# Side-chain choices in a minibinder for a PAC domain-containing protein

The target is a PAC domain-containing protein from Methanomicrobiales, and the sequence here may represent just one domain. The binding site lies on its helices, where hydrophobic side chains mingle with polar and charged ones.

Target sequence: MAGVQAVGRDITERKQTEQLNRQAFEQIERNIEQFAALGDHIRQPLQVILGMADLADDPKTSAVIHDQVERINEYIRQLDLGWVESREVRAFLRRHDRE

The binder has 68 residues and forms two helices joined by a loop.

Starting binder: SMIIEILKKLIKVLEQLIESLKKVVERIKDINPEITKILIDWIKILEDKIVELKKQIKELEEVIKQNN

Predicted structure:
Amino acid sequence: MAGVQAVGRDITERKQTEQLNRQAFEQIERNIEQFAALGDHIRQPLQVILGMADLADDPKTSAVIHDQVERINEYIRQLDLGWVESREVRAFLRRHDRE
Amino acid sequence: SMIIEILKKLIKVLEQLIESLKKVVERIKDINPEITKILIDWIKILEDKIVELKKQIKELEEVIKQNN
Repeated sequence: MAGVQAVGRDITERKQTEQLNRQAFEQIERNIEQFAALGDHIRQPLQVILGMADLADDPKTSAVIHDQVERINEYIRQLDLGWVESREVRAFLRRHDRE
Repeated sequence: SMIIEILKKLIKVLEQLIESLKKVVERIKDINPEITKILIDWIKILEDKIVELKKQIKELEEVIKQNN
């Protein structure tokens, strides 16, 4: 009965993979909750530094800080998009699992 | 696995974020020590989180490999 045994093994592996995916998504959601204000916590001190750099009349330091703040904002935006994509995948899986 | 790919992408963005924060720290450490400390504390938090995520990916990859 190799066909019956292979079918049973396939179902078990699929369930384990689905459980691992749910566990990983739940861990991502908990990480998102820990970083829910990440952008604000990093952007706020950077705004102070931008103001100080502009007032200090040091154009080379101001240019480096402005360039890095722009990069940081882009990376935070990429993180926010990645968390949104993860949430949409979890919502789809949650609807699939209700049955 | 789709979730492992998402986690790897997020780790790469976190590493880029940390690199940019370190460059800001280098420019401001002699100007604003209080904000420097805030950014260094965040860099450490982000670095620790990356270690945690890499461990989670490694564990998921091992489980998938065993079930193959």

All structures and effects below come from modelling, so they are plausible forecasts that no experiment has checked. Each variant is made from, and compared with, the working design, meaning the best one so far. Swaps are always in the binder, and target residues are labelled as such.

## 1. M2F/S20F

Problem: What happens when M2F/S20F puts two aromatic rings on the first helix?

Solution: The pair is predicted to destabilize the complex severely and is discarded. Before the swaps, M2 touches target V89, while S20 hydrogen-bonds to target Q68 and lies against target I72. The variant cannot be placed reliably, so its contacts are unknown. Phenylalanine cannot make serine's hydrogen bond and needs much more room, but either swap could be responsible.

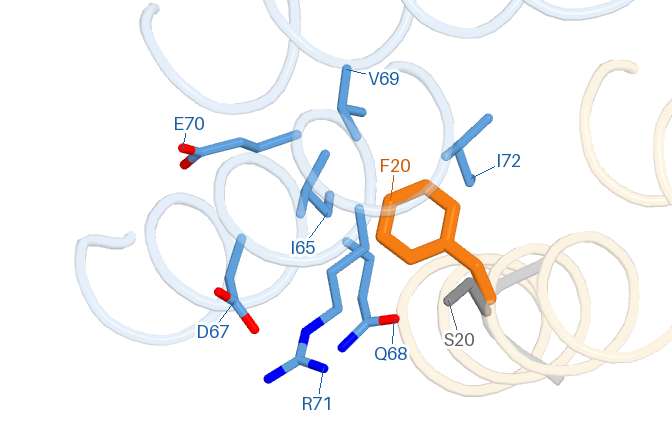
S20F, overlaid on the earlier design's pose near target Q68, R71 and I72, with the old side chain gray, the new one orange and target residues blue. The close-ups each come from a single predicted structure, whose polar contacts are dashed; only those that persist from model to model count as bonds in the text.

## 2. Q16L/I35Y

Problem: How does Q16L/I35Y, one swap in each helix, affect the complex?

Solution: Predicted affinity rises, and this variant becomes the working design. L16 keeps glutamine's contact with target Y75, offering the ring a greasier partner. Y35 covers the same target patch as isoleucine, P45, V48 and I49, with a broader side chain. Nearby, binder I38 gains target P45 and binder L39 gains target I49. Better hydrophobic packing is a plausible cause, though the swaps' shares cannot be separated.

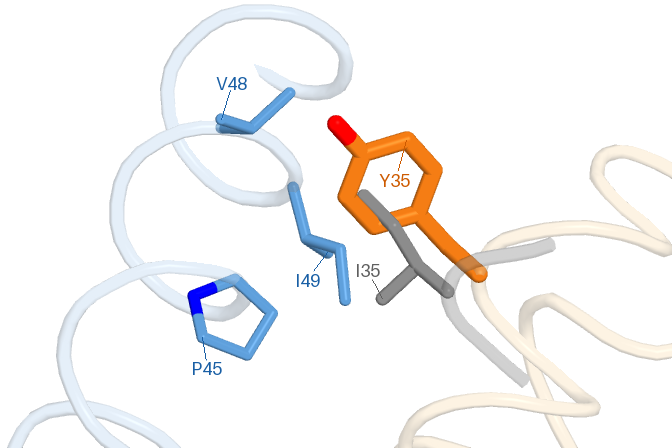
I35Y beside target P45, V48 and I49.

## 3. L17W/K23Q

Problem: L17W/K23Q enlarges one first-helix residue and neutralizes another. What follows?

Solution: The predicted effect is strongly negative, so neither swap is kept. L17 rests against target I72 and Y75, whereas W17 also reaches target F35, L38, G39, I42 and I76. Position 23 stays against target Q68. Elsewhere, binder L10, L14 and V24 lose contact with target G82, L79 and I49, respectively. The bulky ring may wedge in at its neighbors' expense, a reminder that touching more need not mean fitting better.

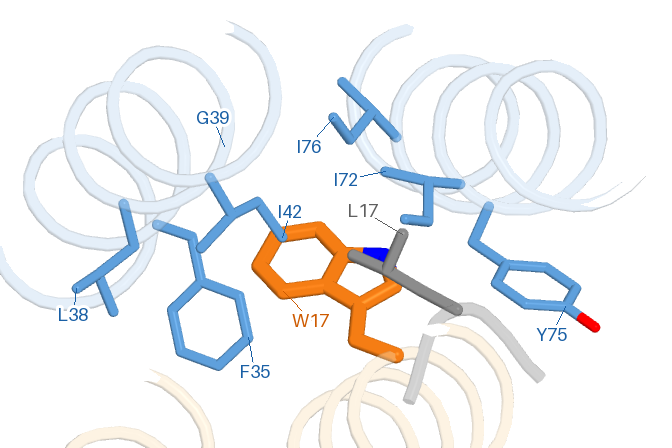
L17W among target F35, L38, I42, I72, Y75 and I76.

## 4. R27A/W42Y

Problem: What comes of trimming a side chain in each helix with R27A/W42Y?

Solution: This pair is predicted to stabilize the complex, and both swaps join the working design. R27 lies across target V64 and I65; alanine retains only I65, which binder I28 now reaches too. Y42 gives up tryptophan's contact with target H41, keeps target L38 and I42, and hydrogen-bonds to the backbone of that L38. Removing a long charged chain from a nonpolar patch may help, as may the new bond.

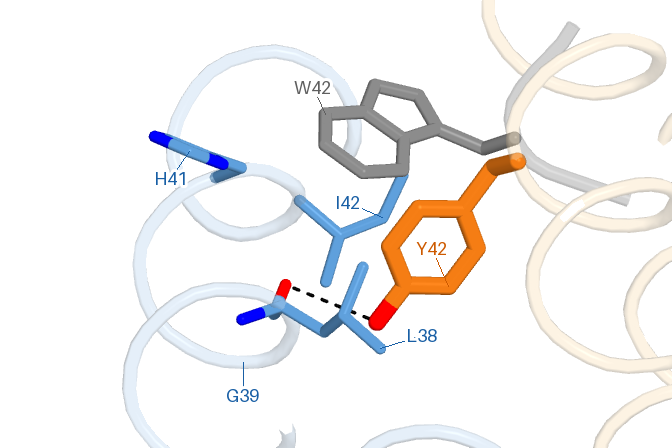
W42Y beside target L38, H41 and I42.

## 5. A27F/Y35W

Problem: How do the larger side chains of A27F/Y35W fare on either side of the loop?

Solution: Predicted affinity falls, and the working design stands. F27 extends beyond alanine's partner, target I65, to target I49, M52, A53 and T61. W35 keeps target P45 and V48 but trades I49 for M52. Binder V24 loses target Q68, and binder I28 loses target I65. With both rings converging on target M52, crowding is a reasonable guess.

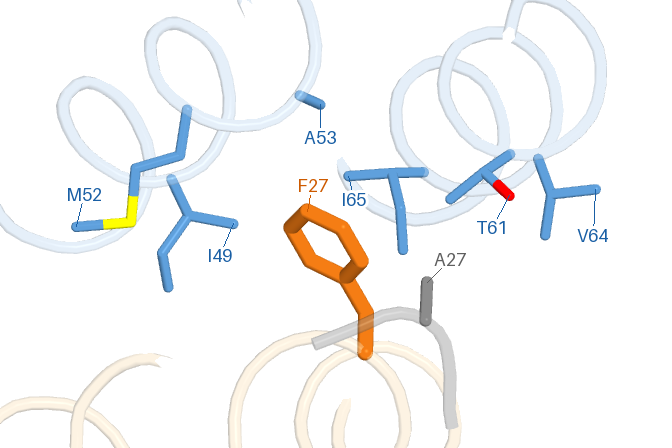
A27F near target I49, M52, A53, T61 and I65.

## 6. Y35D/Y42F

Problem: What is the effect of replacing both second-helix tyrosines through Y35D/Y42F?

Solution: The swaps are predicted to be damaging and are dropped. D35 retains target I49 but loses P45 and V48, leaving a short, charged side chain at a hydrophobic patch. F42 still meets target L38 and I42, but lacks the hydroxyl for the backbone hydrogen bond. This variant alone cannot tell us which loss matters more.

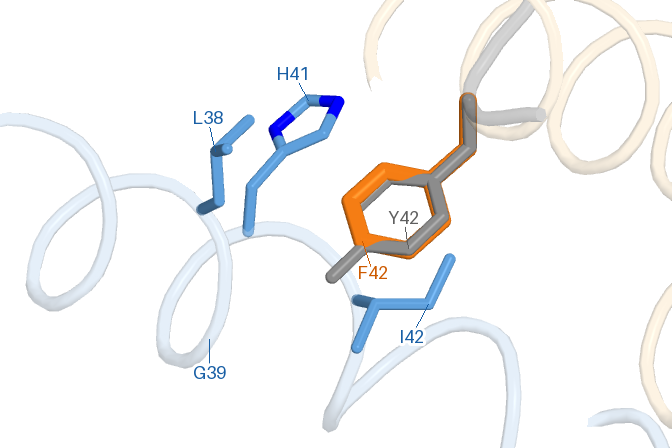
Y42F next to target L38 and I42.

## 7. L7D/L10F

Problem: L7D/L10F introduces an acid and a ring early in the first helix. How does the complex respond?

Solution: The pair is predicted to be harmless but brings no gain, so it is not adopted. L7 touches target W83, while D7 only grazes target I28 and N31. Position 10 leaves target L79, G82 and W83 for target I32 and F35. Binder I3 and I6 also find new partners, suggesting that this end of the helix has more than one workable arrangement.

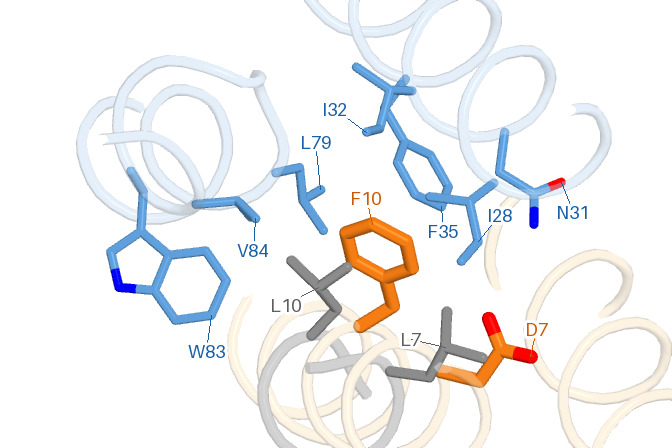
L7D/L10F with target I28, N31, I32, F35, L79 and W83.

## 8. I6L/Y42F

Problem: What do the conservative swaps I6L/Y42F do?

Solution: Predicted affinity holds about level, and the working design is unchanged. L6 keeps target S86 but loses V89, and binder L10 parts from target L79, G82 and W83. F42 again stays against target L38 and I42 without the hydrogen bond. That bond therefore looks dispensable, making Y35D the likelier source of trouble in variant 6.

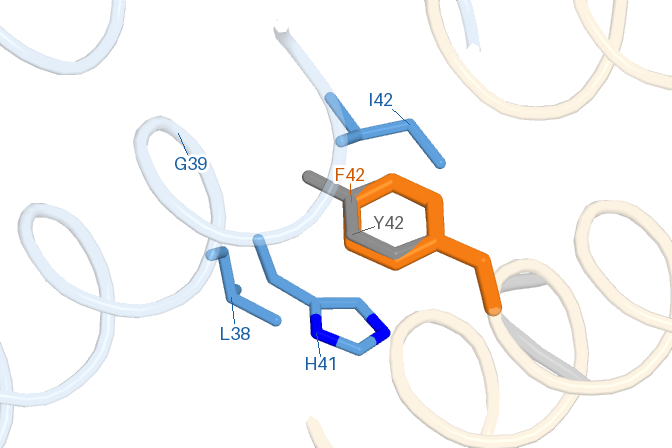
Y42F shown with target L38, G39, H41 and I42.

## 9. L10Y/L17R

Problem: How does the first helix cope when L10Y/L17R replaces two leucines?

Solution: The pair is predicted to be tolerated, without an advantage that would carry it forward. Y10 keeps target L79 and exchanges G82 and W83 for F35. R17 preserves leucine's contacts with target I72 and Y75 and adds I76. Arginine's flexible hydrocarbon stem can partly stand in for leucine, which may explain why it fits where rigid tryptophan seemed not to.

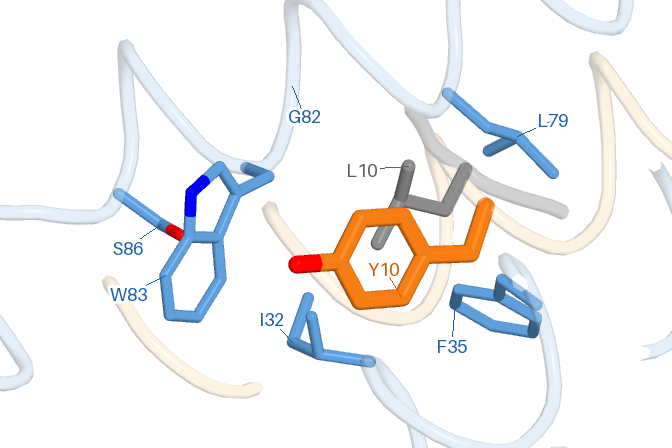
L10Y near target F35, L79, G82 and W83.

## 10. Y42L/N67Q

Problem: What results from Y42L/N67Q, both in the second helix?

Solution: The predicted effect is neutral, and the swaps are set aside. L42 keeps target I42 and gains H41, but loses both packing and hydrogen bonding with target L38. Near the binder's end, the longer Q67 settles against target T17, which asparagine only brushes. Position 42 apparently does not require a ring.

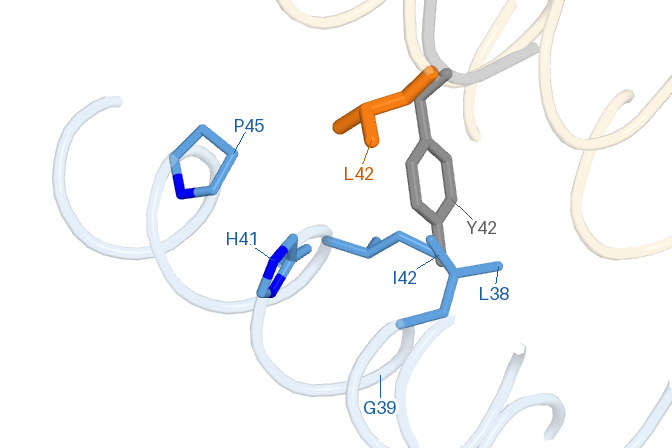
Y42L beside target L38, H41 and I42.

## 11. I3P/L10Q

Problem: I3P/L10Q places proline and glutamine in the first helix. Where does that leave the design?

Solution: The combination is predicted to be advantageous and becomes the working design. Position 3 moves from target I28 to A24 and F25. Q10 leaves target L79, G82 and W83 for F35. Binder M2 gains target F25, while binder I6 and L7 gain target I28. Proline is easily accommodated in a helix's first turn, and the pair may reseat this end. Since F10 and Y10 also reach target F35 in variants with no gain, that contact alone does not explain the result.

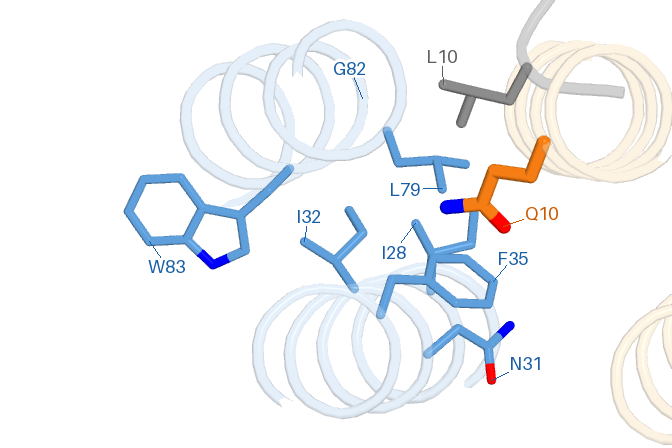
L10Q with target F35, L79, G82 and W83.

## 12. L39Q/L60A

Problem: What happens when L39Q/L60A substitutes two second-helix leucines?

Solution: Predicted affinity falls sharply, and the variant is rejected. L39 touches target I42 and I49, but polar Q39 retains only I49. L60 covers target L20 and A24, whereas alanine makes only faint contact with target A24 and I28. Binder M2 also loses target F25, and binder Y42 its hydrogen bond. Thinning hydrophobic contact at widely separated points probably loosens this helix.

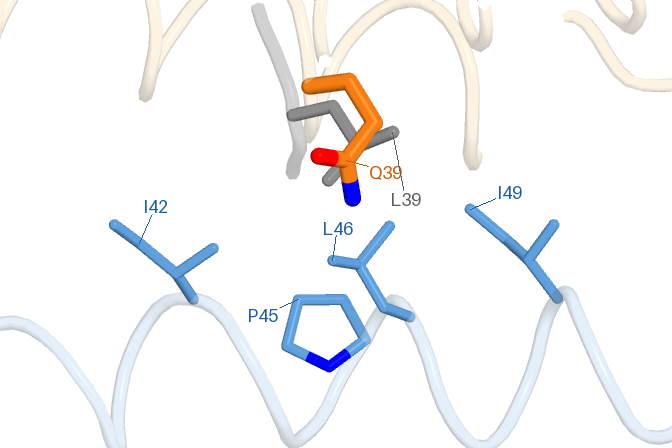
L39Q near target I42, P45, L46 and I49.

## 13. S20K/L21N

Problem: How do the adjacent swaps S20K/L21N play out in the first helix?

Solution: They are predicted to be harmless, and the working design stays as it is. K20 gives up serine's hydrogen bond to target Q68 but stretches along target R71, I72 and Y75. N21, like leucine, touches target I72. Binder Y42 loses its backbone bond too. Serine's bond thus seems replaceable, so its loss alone is unlikely to explain variant 1.

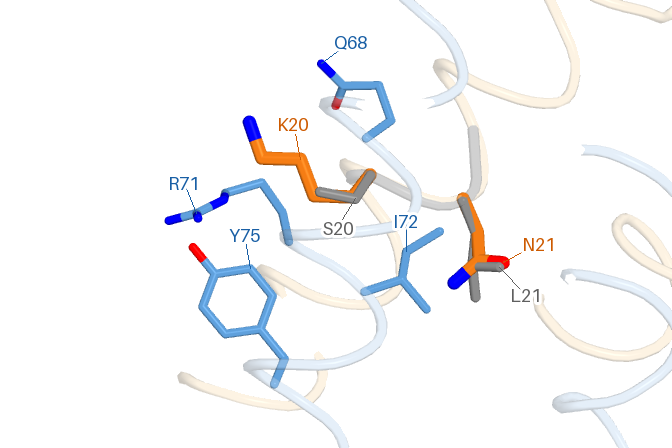
S20K/L21N beside target Q68, R71, I72 and Y75.

## 14. N32M/I38F

Problem: What does N32M/I38F do in the loop and early second helix?

Solution: Predicted affinity is essentially unchanged, so neither swap is retained. M32 adds target I49 to asparagine's contact with target M52. F38 touches target P45, just as isoleucine does. The contacts do not show why the extra nonpolar surface earns nothing.

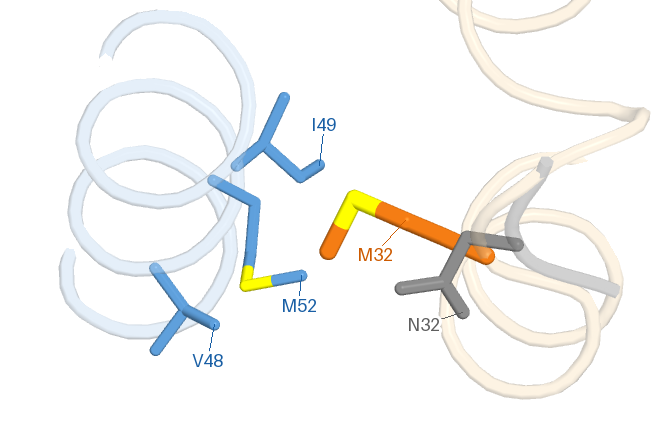
N32M near target V48, I49 and M52.

## 15. L14S/L60A

Problem: What is the outcome of shortening a leucine in each helix with L14S/L60A?

Solution: The pair is predicted to be harmful and is left behind. L14 spans target F35 and L79, while small, polar S14 reaches only F35. A60 loses target L20 and A24 and merely skims target I28. Contacts at the binder's N-terminus shuffle as well. Both variants containing L60A fare poorly, which casts suspicion on that swap, although it is never tested alone.

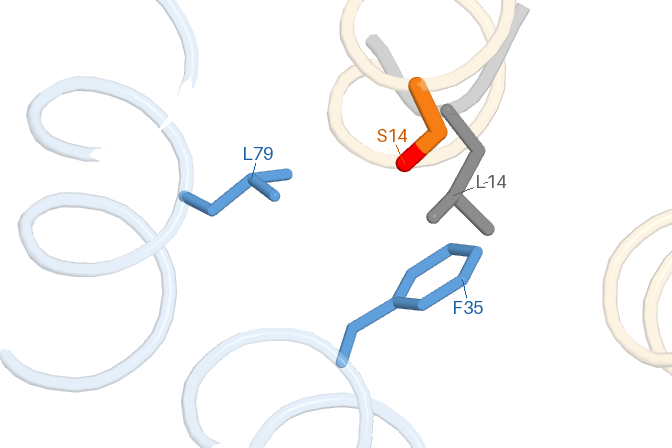
L14S with target F35 and L79.

## 16. Y35W/L60R

Problem: How does the second helix take to Y35W/L60R?

Solution: The predicted effect is about nil, and the working design is kept. W35 again exchanges target I49 for M52. R60 preserves leucine's contacts with target L20 and A24 and hydrogen-bonds to the backbone of that L20. Binder K49 gains a hydrogen bond to target N31. Reach may matter more than lack of charge at position 60. Tryptophan's acceptability here also points to A27F, or the two rings together, as the problem in variant 5.

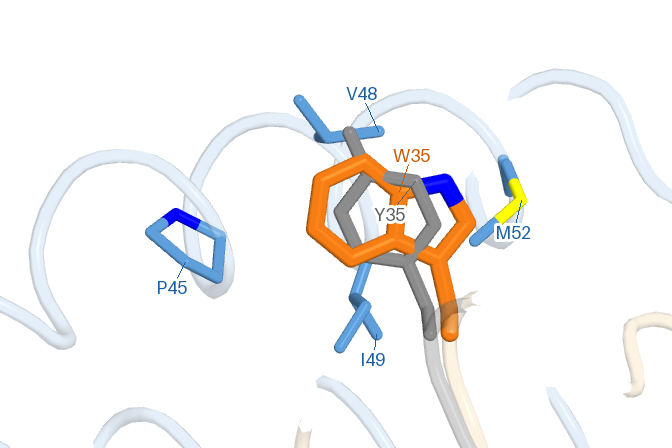
Y35W beside target P45, V48, I49 and M52.

## What this target wants from a binder

The best design overall is variant 11, which carries I3P/L10Q/Q16L/R27A/I35Y/W42Y. It is predicted to be far better than the start, with a confidently modelled interface.

Final binder: SMPIEILKKQIKVLELLIESLKKVVEAIKDINPEYTKILIDYIKILEDKIVELKKQIKELEEVIKQNN

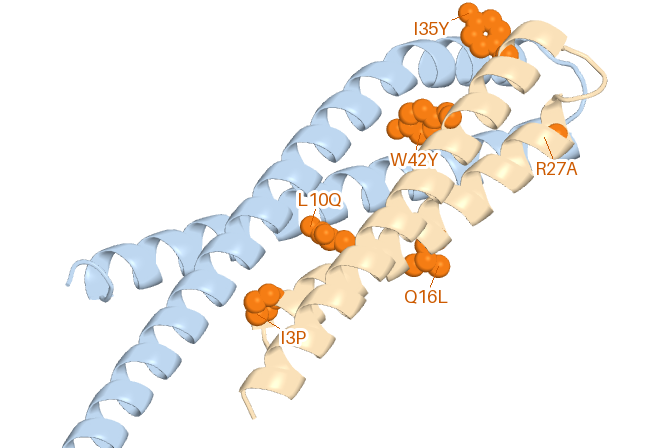
The whole final complex, with the target pale blue, the binder pale orange and side chains that differ from the start as orange spheres.

The predictions favor a long hydrophobic interface built from both helices. On the first, binder M2, P3, I6 and L7 cover target A24, F25 and I28. Binder V13, L14, L16 and L17 present medium-sized aliphatic side chains to target F35, I72, Y75 and L79, and small A27 sits against target I65. On the second, position 35 suits an aromatic ring over target P45 and V48, position 39 suits leucine against target I42 and I49, and position 60 suits a side chain long enough to reach target L20 and A24.

There is latitude at position 10, where glutamine is retained, and at 42, which accepts tyrosine, phenylalanine or leucine. The hydrogen bonds from binder S20 and Y42 appear optional. Binder K9 forms a salt bridge with target E85, and binder K49 and Q56 hydrogen-bond to target Q34 and N31, but these positions are untested.

The predictions disfavor variants with bulky rings at 17, 20 or 27, aspartate at 35, polar replacements at 14 or 39, or alanine at 60. Because every swap comes with a partner, these position-by-position preferences remain inferences.